# Fitting a minibinder to the helical face of an eL8/eL30-family protein

The binder covered a largely helical face of its target, an opisthokont ribosomal protein eL8/eL30/eS12/Gadd45 domain-containing protein. One helix on this face was rich in arginine, while another displayed lysines, tyrosines and leucines. All structures and binding effects described here were predicted by computation, and none was measured in the laboratory.

Target sequence: MAKKKQVLEGISFKLPLAIKTGKYAVGYRQTLRLLRKNEVKYLVVAANFPSVLRKKLEYYSALLGDLPLTIYSGNNNELAKLCEFKHRASVVSILDEGEADLLGIQG

Starting binder sequence, 92 residues: NVNLEGALFSEEELREALLEELNEIFDQLREEYGDEFTEEDRLMFEAMFDEFLYGVDDDDPYTKEEVENIYRMLKNAPRFYRYLYRLRRARR

A model of the two together, with the target as the first chain:
């Protein structure tokens, strides 16, 4: 009962930390390339990412053995702002969590 | 099934081997699920694997790790379809 609120706050805190201390990539095409190489550890997609493409990423994640994927509650502008990117970001792939514990996020 | 030492196999040869494996998986799914495994499902899997293989416009040859990962995805296709099948029945 008490964990849902903390999970949302967890990604809002942990994702910027992973960006600053780890390795990441932005964009659907880069994500496909990195998934092919099995280099992606975590996926984050913006709430307004086209549903056809989001479903494909969900399918690839399942086919790769349930790769963690989170739908961020904000749009691509808000996701970019969270990560302090200069450009809008609809998909963020995490290759190395760095100091963040993204896999500790419940759900 | 695929032996890759850098760029030993062409993309065409890899694709043919993957399609052959995929067709065997489709035959397995048709036998297990009958009409519930539809032509639309088959086309979805083919399109996903085509996009995975050709959806990134790069000239680099496939690495051993990439081929192994593609085969792992292929081997997971029946498990993934069984999940979809359960999901569809739960929502009827």
């Amino acid at each position: 009962m008490a964990k849902k609120k903390q999970v949302l706050e967890g990604i809002s805190f942990k994702l910027p930390l992973a960006i600053k201390t780890g390795k990441y990539a932005v964009g659907y095409r880069q994500t496909l390339r990195l998934l092919r190489k099995n280099e992606v550890k975590y996926l984050v997609v913006a709430a307004n990412f086209p549903s056809v493409l989001r479903k494909k990423l969900e399918y690839y994640s399942a086919l790769l053995g349930d790769l963690p994927l989170t739908i961020y509650s904000g749009n691509n502008n808000e996701l970019a702002k969270l990560c302090e990117f200069k450009h809008r970001a609809s998909v963020v792939s995490i290759l190395d969590e760095g100091e963040a514990d993204l896999l500790g996020i419940q759900g | 099934n695929v032996n890759l030492e850098g760029a030993l196999f062409s993309e065409e040869e890899l694709r043919e081997a993957l399609l052959e494996e995929l067709n065997e998986i489709f035959d397995q799914l048709r036998e297990e699920y009958g009409d519930e495994f539809t032509e639309e499902d088959r086309l979805m899997f083919e399109a996903m694997f085509d996009e995975f293989l050709y959806g990134v416009d790069d000239d680099d040859p496939y690495t051993k790790e990439e081929v192994e990962n593609i085969y792992r995805m292929l081997k997971n296709a029946p498990r993934f379809y069984r999940y979809l099948y359960r999901l569809r029945r739960a929502r009827r």

The binder met this surface with its second helix, its third helix and the loop between them. Each variant was built on the running best and compared with it. Substitutions always refer to binder positions.

## The second helix and the adjoining loop

The first variant changed F to L at position 52, in the second helix, where the phenylalanine lay against target L35, R36 and Y60. With this substitution, the binder was predicted to bind more avidly. Of those side-chain contacts the leucine kept only Y60, while binder M48 gained a contact with target L63. The smaller side chain may have let the helix settle more comfortably. This variant became the running best.

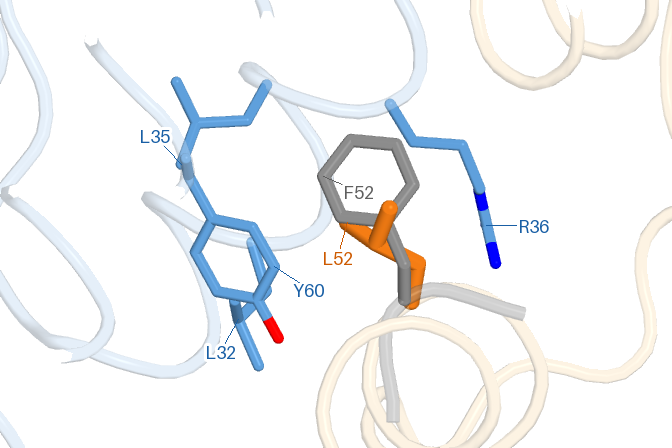
F to L at position 52, with the old side chain in gray, the new one in orange and target L32, L35, R36 and Y60 in blue. Only one of the repeated predictions is pictured each time, with dashes for its possible hydrogen bonds; the description keeps to bonds found in a majority of the models.

Two loop substitutions followed together, G to V at position 55 and Y to I at position 62. The glycine had only grazed target R29 and L32, and the tyrosine had rested on target R36. Predicted binding improved. The valine nestled against target L32 and R33, the isoleucine retained the R36 contact, and binder D57 gained a salt bridge to target R29 as binder D58 lost one to R33. Added nonpolar contact plausibly helped, although neither substitution could be credited alone. Both were carried forward.

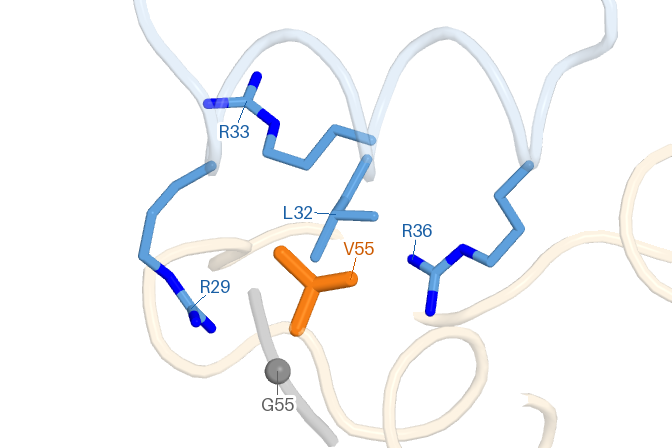
G to V at position 55, beside target R29, L32, R33 and R36.

Next came V to M at position 55, replacing the valine that touched target L32 and R33. In silico, affinity was on par with the running best. Methionine also reached target R36, but binder L53 lost its backbone hydrogen bond to that arginine, and the D57 salt bridge disappeared. Gains and losses may have cancelled, and valine stayed.

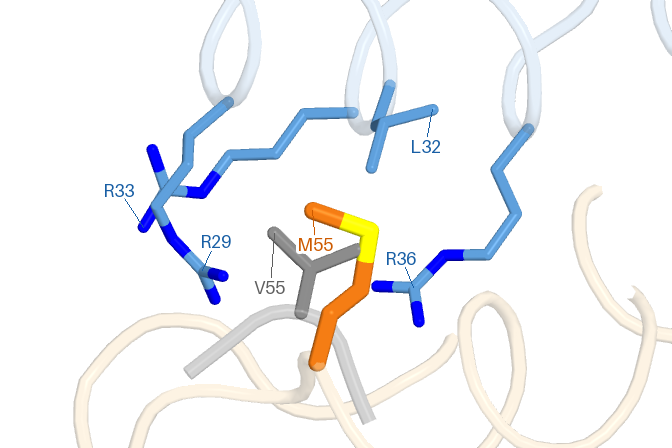
V to M at position 55, beside target R29, L32, R33 and R36.

In the second helix, E was changed to Q at position 51. The glutamate had hydrogen-bonded to target Y28 and Y60, touched L32 and formed a salt bridge with K56. This variant was expected to bind less tightly than the running best. Glutamine kept the L32 contact and the bond to Y60 but lost Y28 and K56. Because the two side chains are nearly the same size, the negative charge probably mattered. Glutamate was retained.

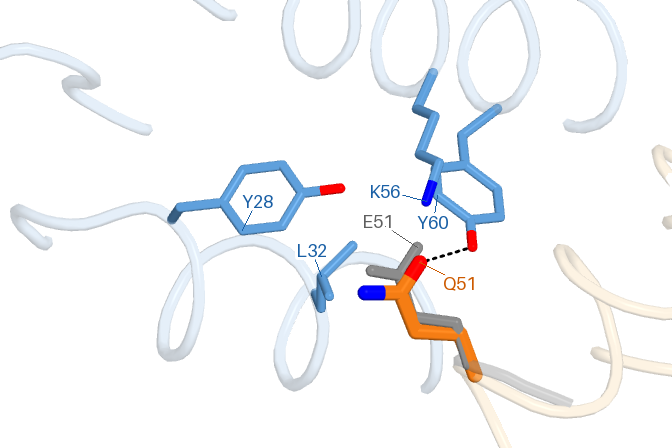
E to Q at position 51, among target Y28, L32, K56 and Y60.

Another variant combined M to T at position 48 with D to Y at position 58. The methionine had lain across target Y59 and Y60, with a backbone hydrogen bond to the latter, while the loop aspartate had only brushed target R33. Modelled binding trailed far behind that of the running best. Threonine touched only Y60, the new tyrosine found no lasting partner, and binder D57 and F80 lost contacts with target R29 and L63, respectively. A short, branched side chain may have covered the target's tyrosines poorly, though the lost negative charge could also have contributed. Neither substitution was kept.

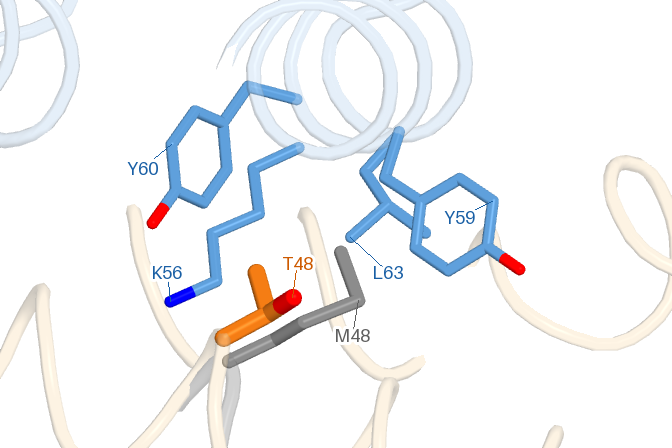
M to T at position 48, near target K56, Y59, Y60 and L63.

## Around target R36 and the neighboring tyrosines

V to E at position 55 was paired with I to W at position 70. The valine had contacted target L32 and R33, and the isoleucine, in the third helix, had leaned on target R36. With this pair, the binder was predicted to bind far less avidly. No reliable bound arrangement emerged, so the new contacts could not be read and the two effects could not be separated. The pair was dropped.

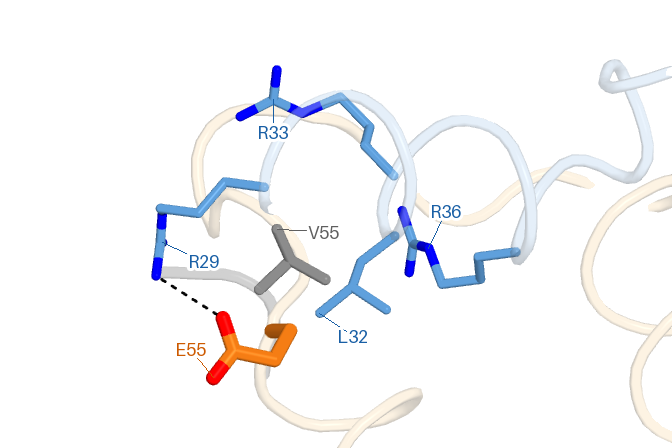
V to E at position 55, with target R29, L32, R33 and R36.

In the third helix, E to Q at position 66 accompanied R to Q at position 72. The glutamate had touched target R36 and K37 and formed a salt bridge with R36, whereas the arginine had scarcely reached target N38. Computed binding was impaired. Binder Q66 kept both contacts but exchanged the salt bridge for a hydrogen bond, and Q72 made no persistent contact. Weaker attraction to this basic patch was a likely cause, though it was not isolated. The running best stood.

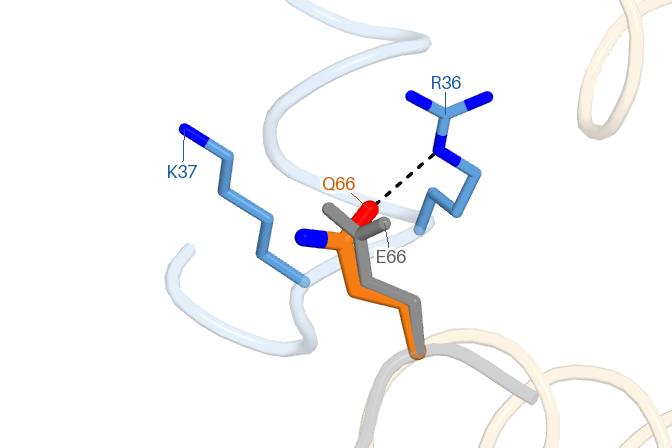
E to Q at position 66, beside target R36 and K37.

Position 51 was then changed from E to Y, replacing the glutamate that linked target Y28, K56 and Y60. Predicted affinity declined steeply relative to the running best, and the complex could not be modelled with confidence. Tyrosine lacked the charge, as glutamine had, and its ring may also have crowded the site. It was discarded.

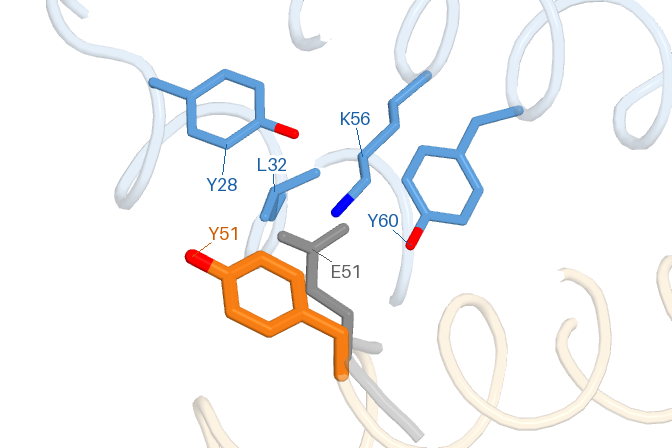
E to Y at position 51, with target Y28, L32, K56 and Y60.

I to W at position 70 was next made alone, again replacing the isoleucine against target R36. This variant was expected to bind far less tightly than the running best, and it had no dependable placement on the target. The space beside R36 probably could not hold an indole ring. Tryptophan was thus enough to explain the earlier paired result, leaving the effect of glutamate at position 55 unknown. Isoleucine stayed.

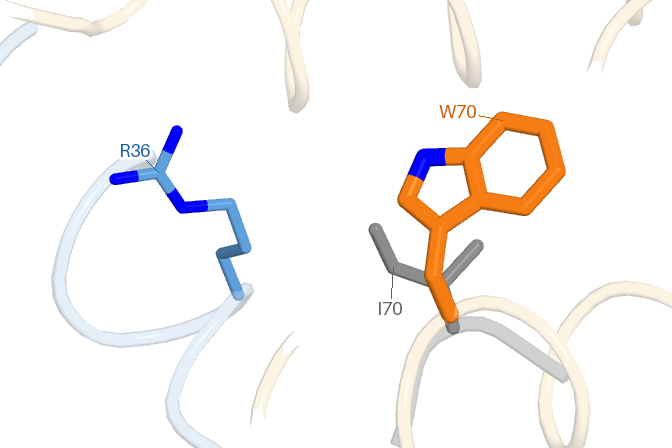
I to W at position 70, next to target R36.

The next variant joined L to D at position 52 with N to Y at position 69. The leucine had touched target Y60 and hydrogen-bonded through its backbone to R36, while the asparagine had bonded to the backbone of target K37. Computed binding fell far short of that of the running best, with no trustworthy model of the complex. Either a charge in a nonpolar site or a bulky ring against the target backbone could have been responsible. Both were set aside.

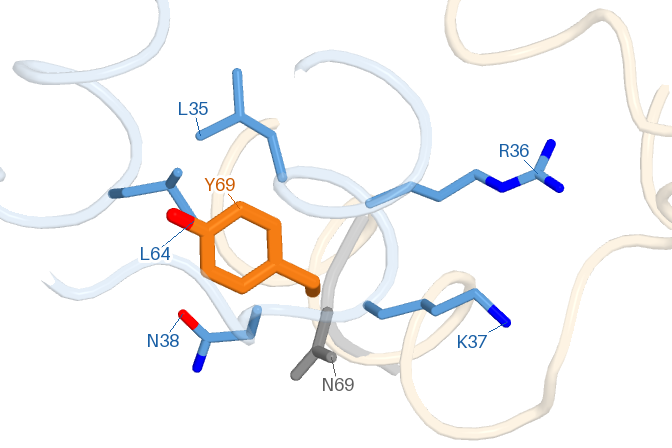
N to Y at position 69, overlaid on the earlier design's pose, with target L35, R36, K37, N38 and L64.

## The Y59 and L63 patch and its surroundings

Farther along the third helix, A was changed to I at position 77, where the alanine had hardly reached target L63. With this substitution, the binder was predicted to bind far more avidly. Isoleucine sat against L63, binder M44 gained contacts with target K55 and K56, and binder V55 reached target R29. The larger hydrophobic side chain probably filled a gap, outweighing the loss of the D57 salt bridge and the N69 bond to target K37. This variant became the running best.

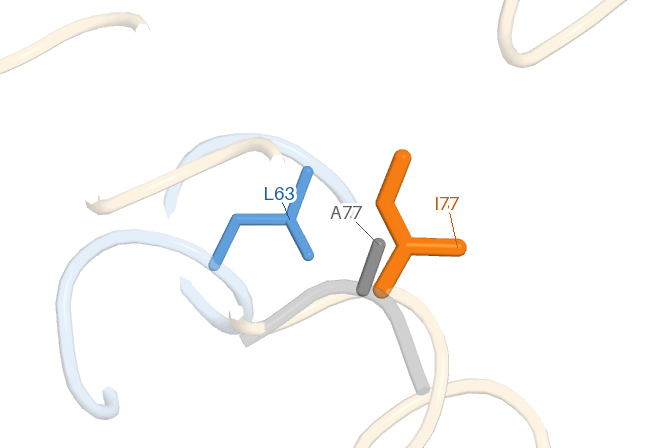
A to I at position 77, beside target L63.

F to Y at position 45 was combined with F to V at position 80. Both phenylalanines had touched target Y59, and F80 had also covered target A62 and L63. Modelled binding was weakened. The new tyrosine only skimmed Y59, the valine kept just A62 and L63, and binder M44 lost target K55 and K56. Poorer coverage of Y59 was a plausible cause, to which either substitution could have contributed. Both phenylalanines remained.

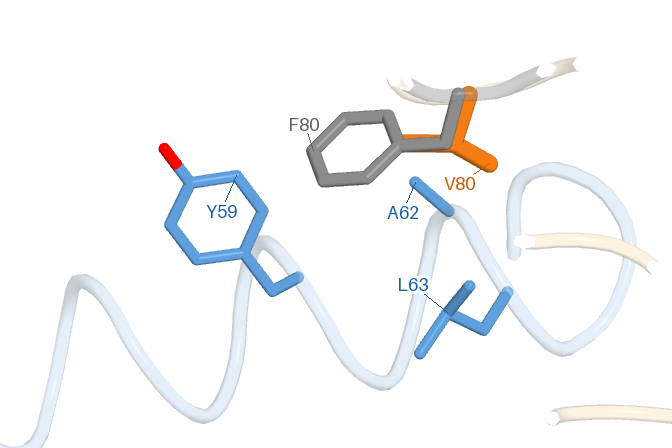
F to V at position 80, with target Y59, A62 and L63.

At the margins, A to Q at position 47 came with Y to R at position 83. The alanine had grazed target K56, and the tyrosine had made no regular contact. In silico, affinity matched that of the running best. The glutamine remained marginal and the arginine formed a salt bridge with target D66, but binder E51 lost its contact with target L32 and its bond to Y60. An exposed salt bridge may have added little, or those losses may have offset it. Neither substitution was adopted.

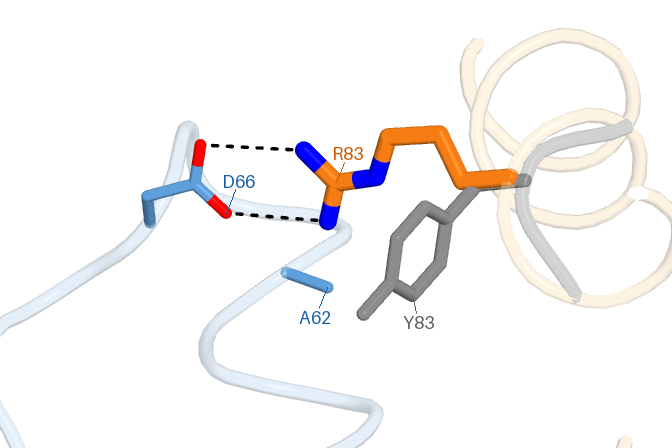
Y to R at position 83, near target A62 and D66.

## Across both target helices

N to Q at position 69 was made with I to N at position 70. The original asparagine had hydrogen-bonded to the backbone of target L35 and R36 and touched N38, while the isoleucine had rested on R36. This variant was expected to bind much less tightly than the running best, and its position on the target was uncertain. A longer amide might have misaligned the hydrogen bonds, or a polar residue at position 70 might have suited the arginine's hydrocarbon stem poorly. Neither was kept.

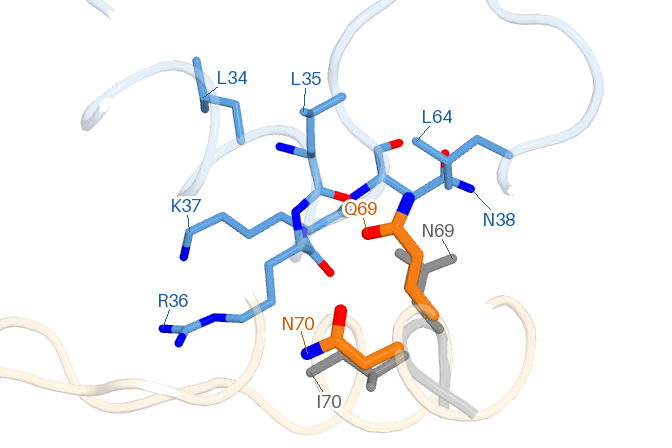
N to Q at position 69 and I to N at position 70, overlaid on the earlier design's pose, with target L34, L35, R36, K37, N38 and L64.

In the second helix, M to L at position 44 accompanied L to I at position 53. The methionine had contacted target K55, K56 and Y59, and the leucine's backbone had hydrogen-bonded to target R36. Predicted binding resembled that of the running best. Leucine at position 44 preserved the methionine's contacts, whereas the isoleucine only brushed R36. These conservative hydrophobic exchanges appeared tolerable together, but they were not carried forward.

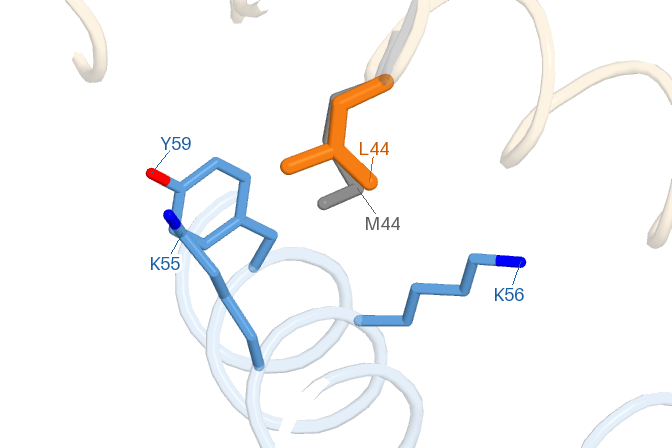
M to L at position 44, with target K55, K56 and Y59.

E to R at position 51 was paired with R to V at position 88. The glutamate had engaged target Y28, L32, K56 and Y60, while the arginine, in the third helix, had made only glancing contact with target Y59. With these substitutions, the binder was predicted to bind far less avidly, and no credible bound structure resulted. Repulsion from K56 would fit the other results at position 51, although a contribution from position 88 could not be excluded. The running best was unchanged.

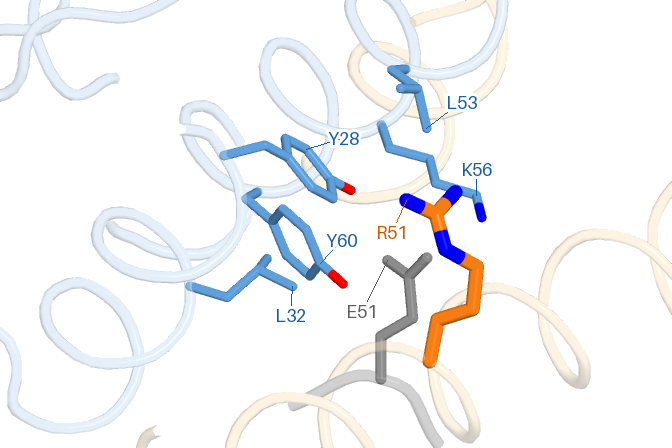
E to R at position 51, overlaid on the earlier design's pose, with target Y28, L32, L53, K56 and Y60.

## What the target favored

The best design overall carried F to L at position 52, G to V at position 55, Y to I at position 62 and A to I at position 77. Its interface was modelled with confidence, and its predicted binding far surpassed that of the starting design.

Final binder sequence: NVNLEGALFSEEELREALLEELNEIFDQLREEYGDEFTEEDRLMFEAMFDELLYVVDDDDPITKEEVENIYRMLKNIPRFYRYLYRLRRARR

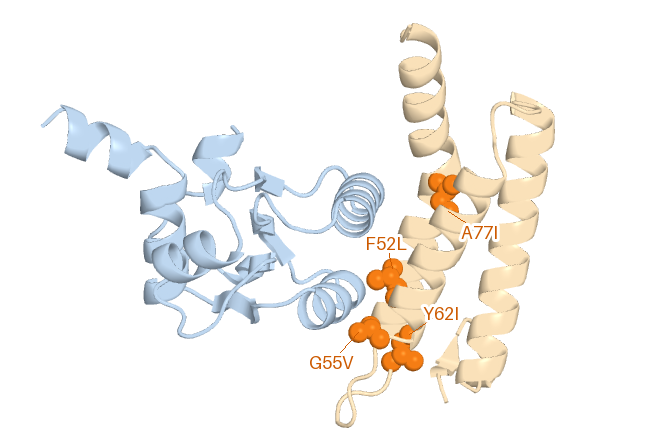
The final complex, with the target in pale blue, the binder in pale orange and the side chains that differ from the start as orange spheres.

The predictions favored hydrophobic coverage of target Y59, Y60 and L63, supplied by binder M44, F45, M48, L52, M73, I77 and F80. Side-chain size mattered in both directions, since isoleucine was strongly preferred to alanine at position 77, yet leucine was preferred to phenylalanine at position 52. Along the arginine-rich helix, the favored design placed aliphatic side chains at binder positions 55, 62 and 70, against target L32, R33 and R36.

Among polar residues, the clearest predicted preference was for glutamate at position 51, facing target Y28, K56 and Y60. Paired substitutions gave less direct support to glutamate at position 66, beside target R36 and K37, and to asparagine at position 69, against the target backbone. The predictions argued against removing the charge at position 51 or placing tryptophan at position 70. More tentatively, they also disfavored shortening the hydrophobic side chains at positions 48 and 80, or putting charged or polar ones at positions 52 and 70.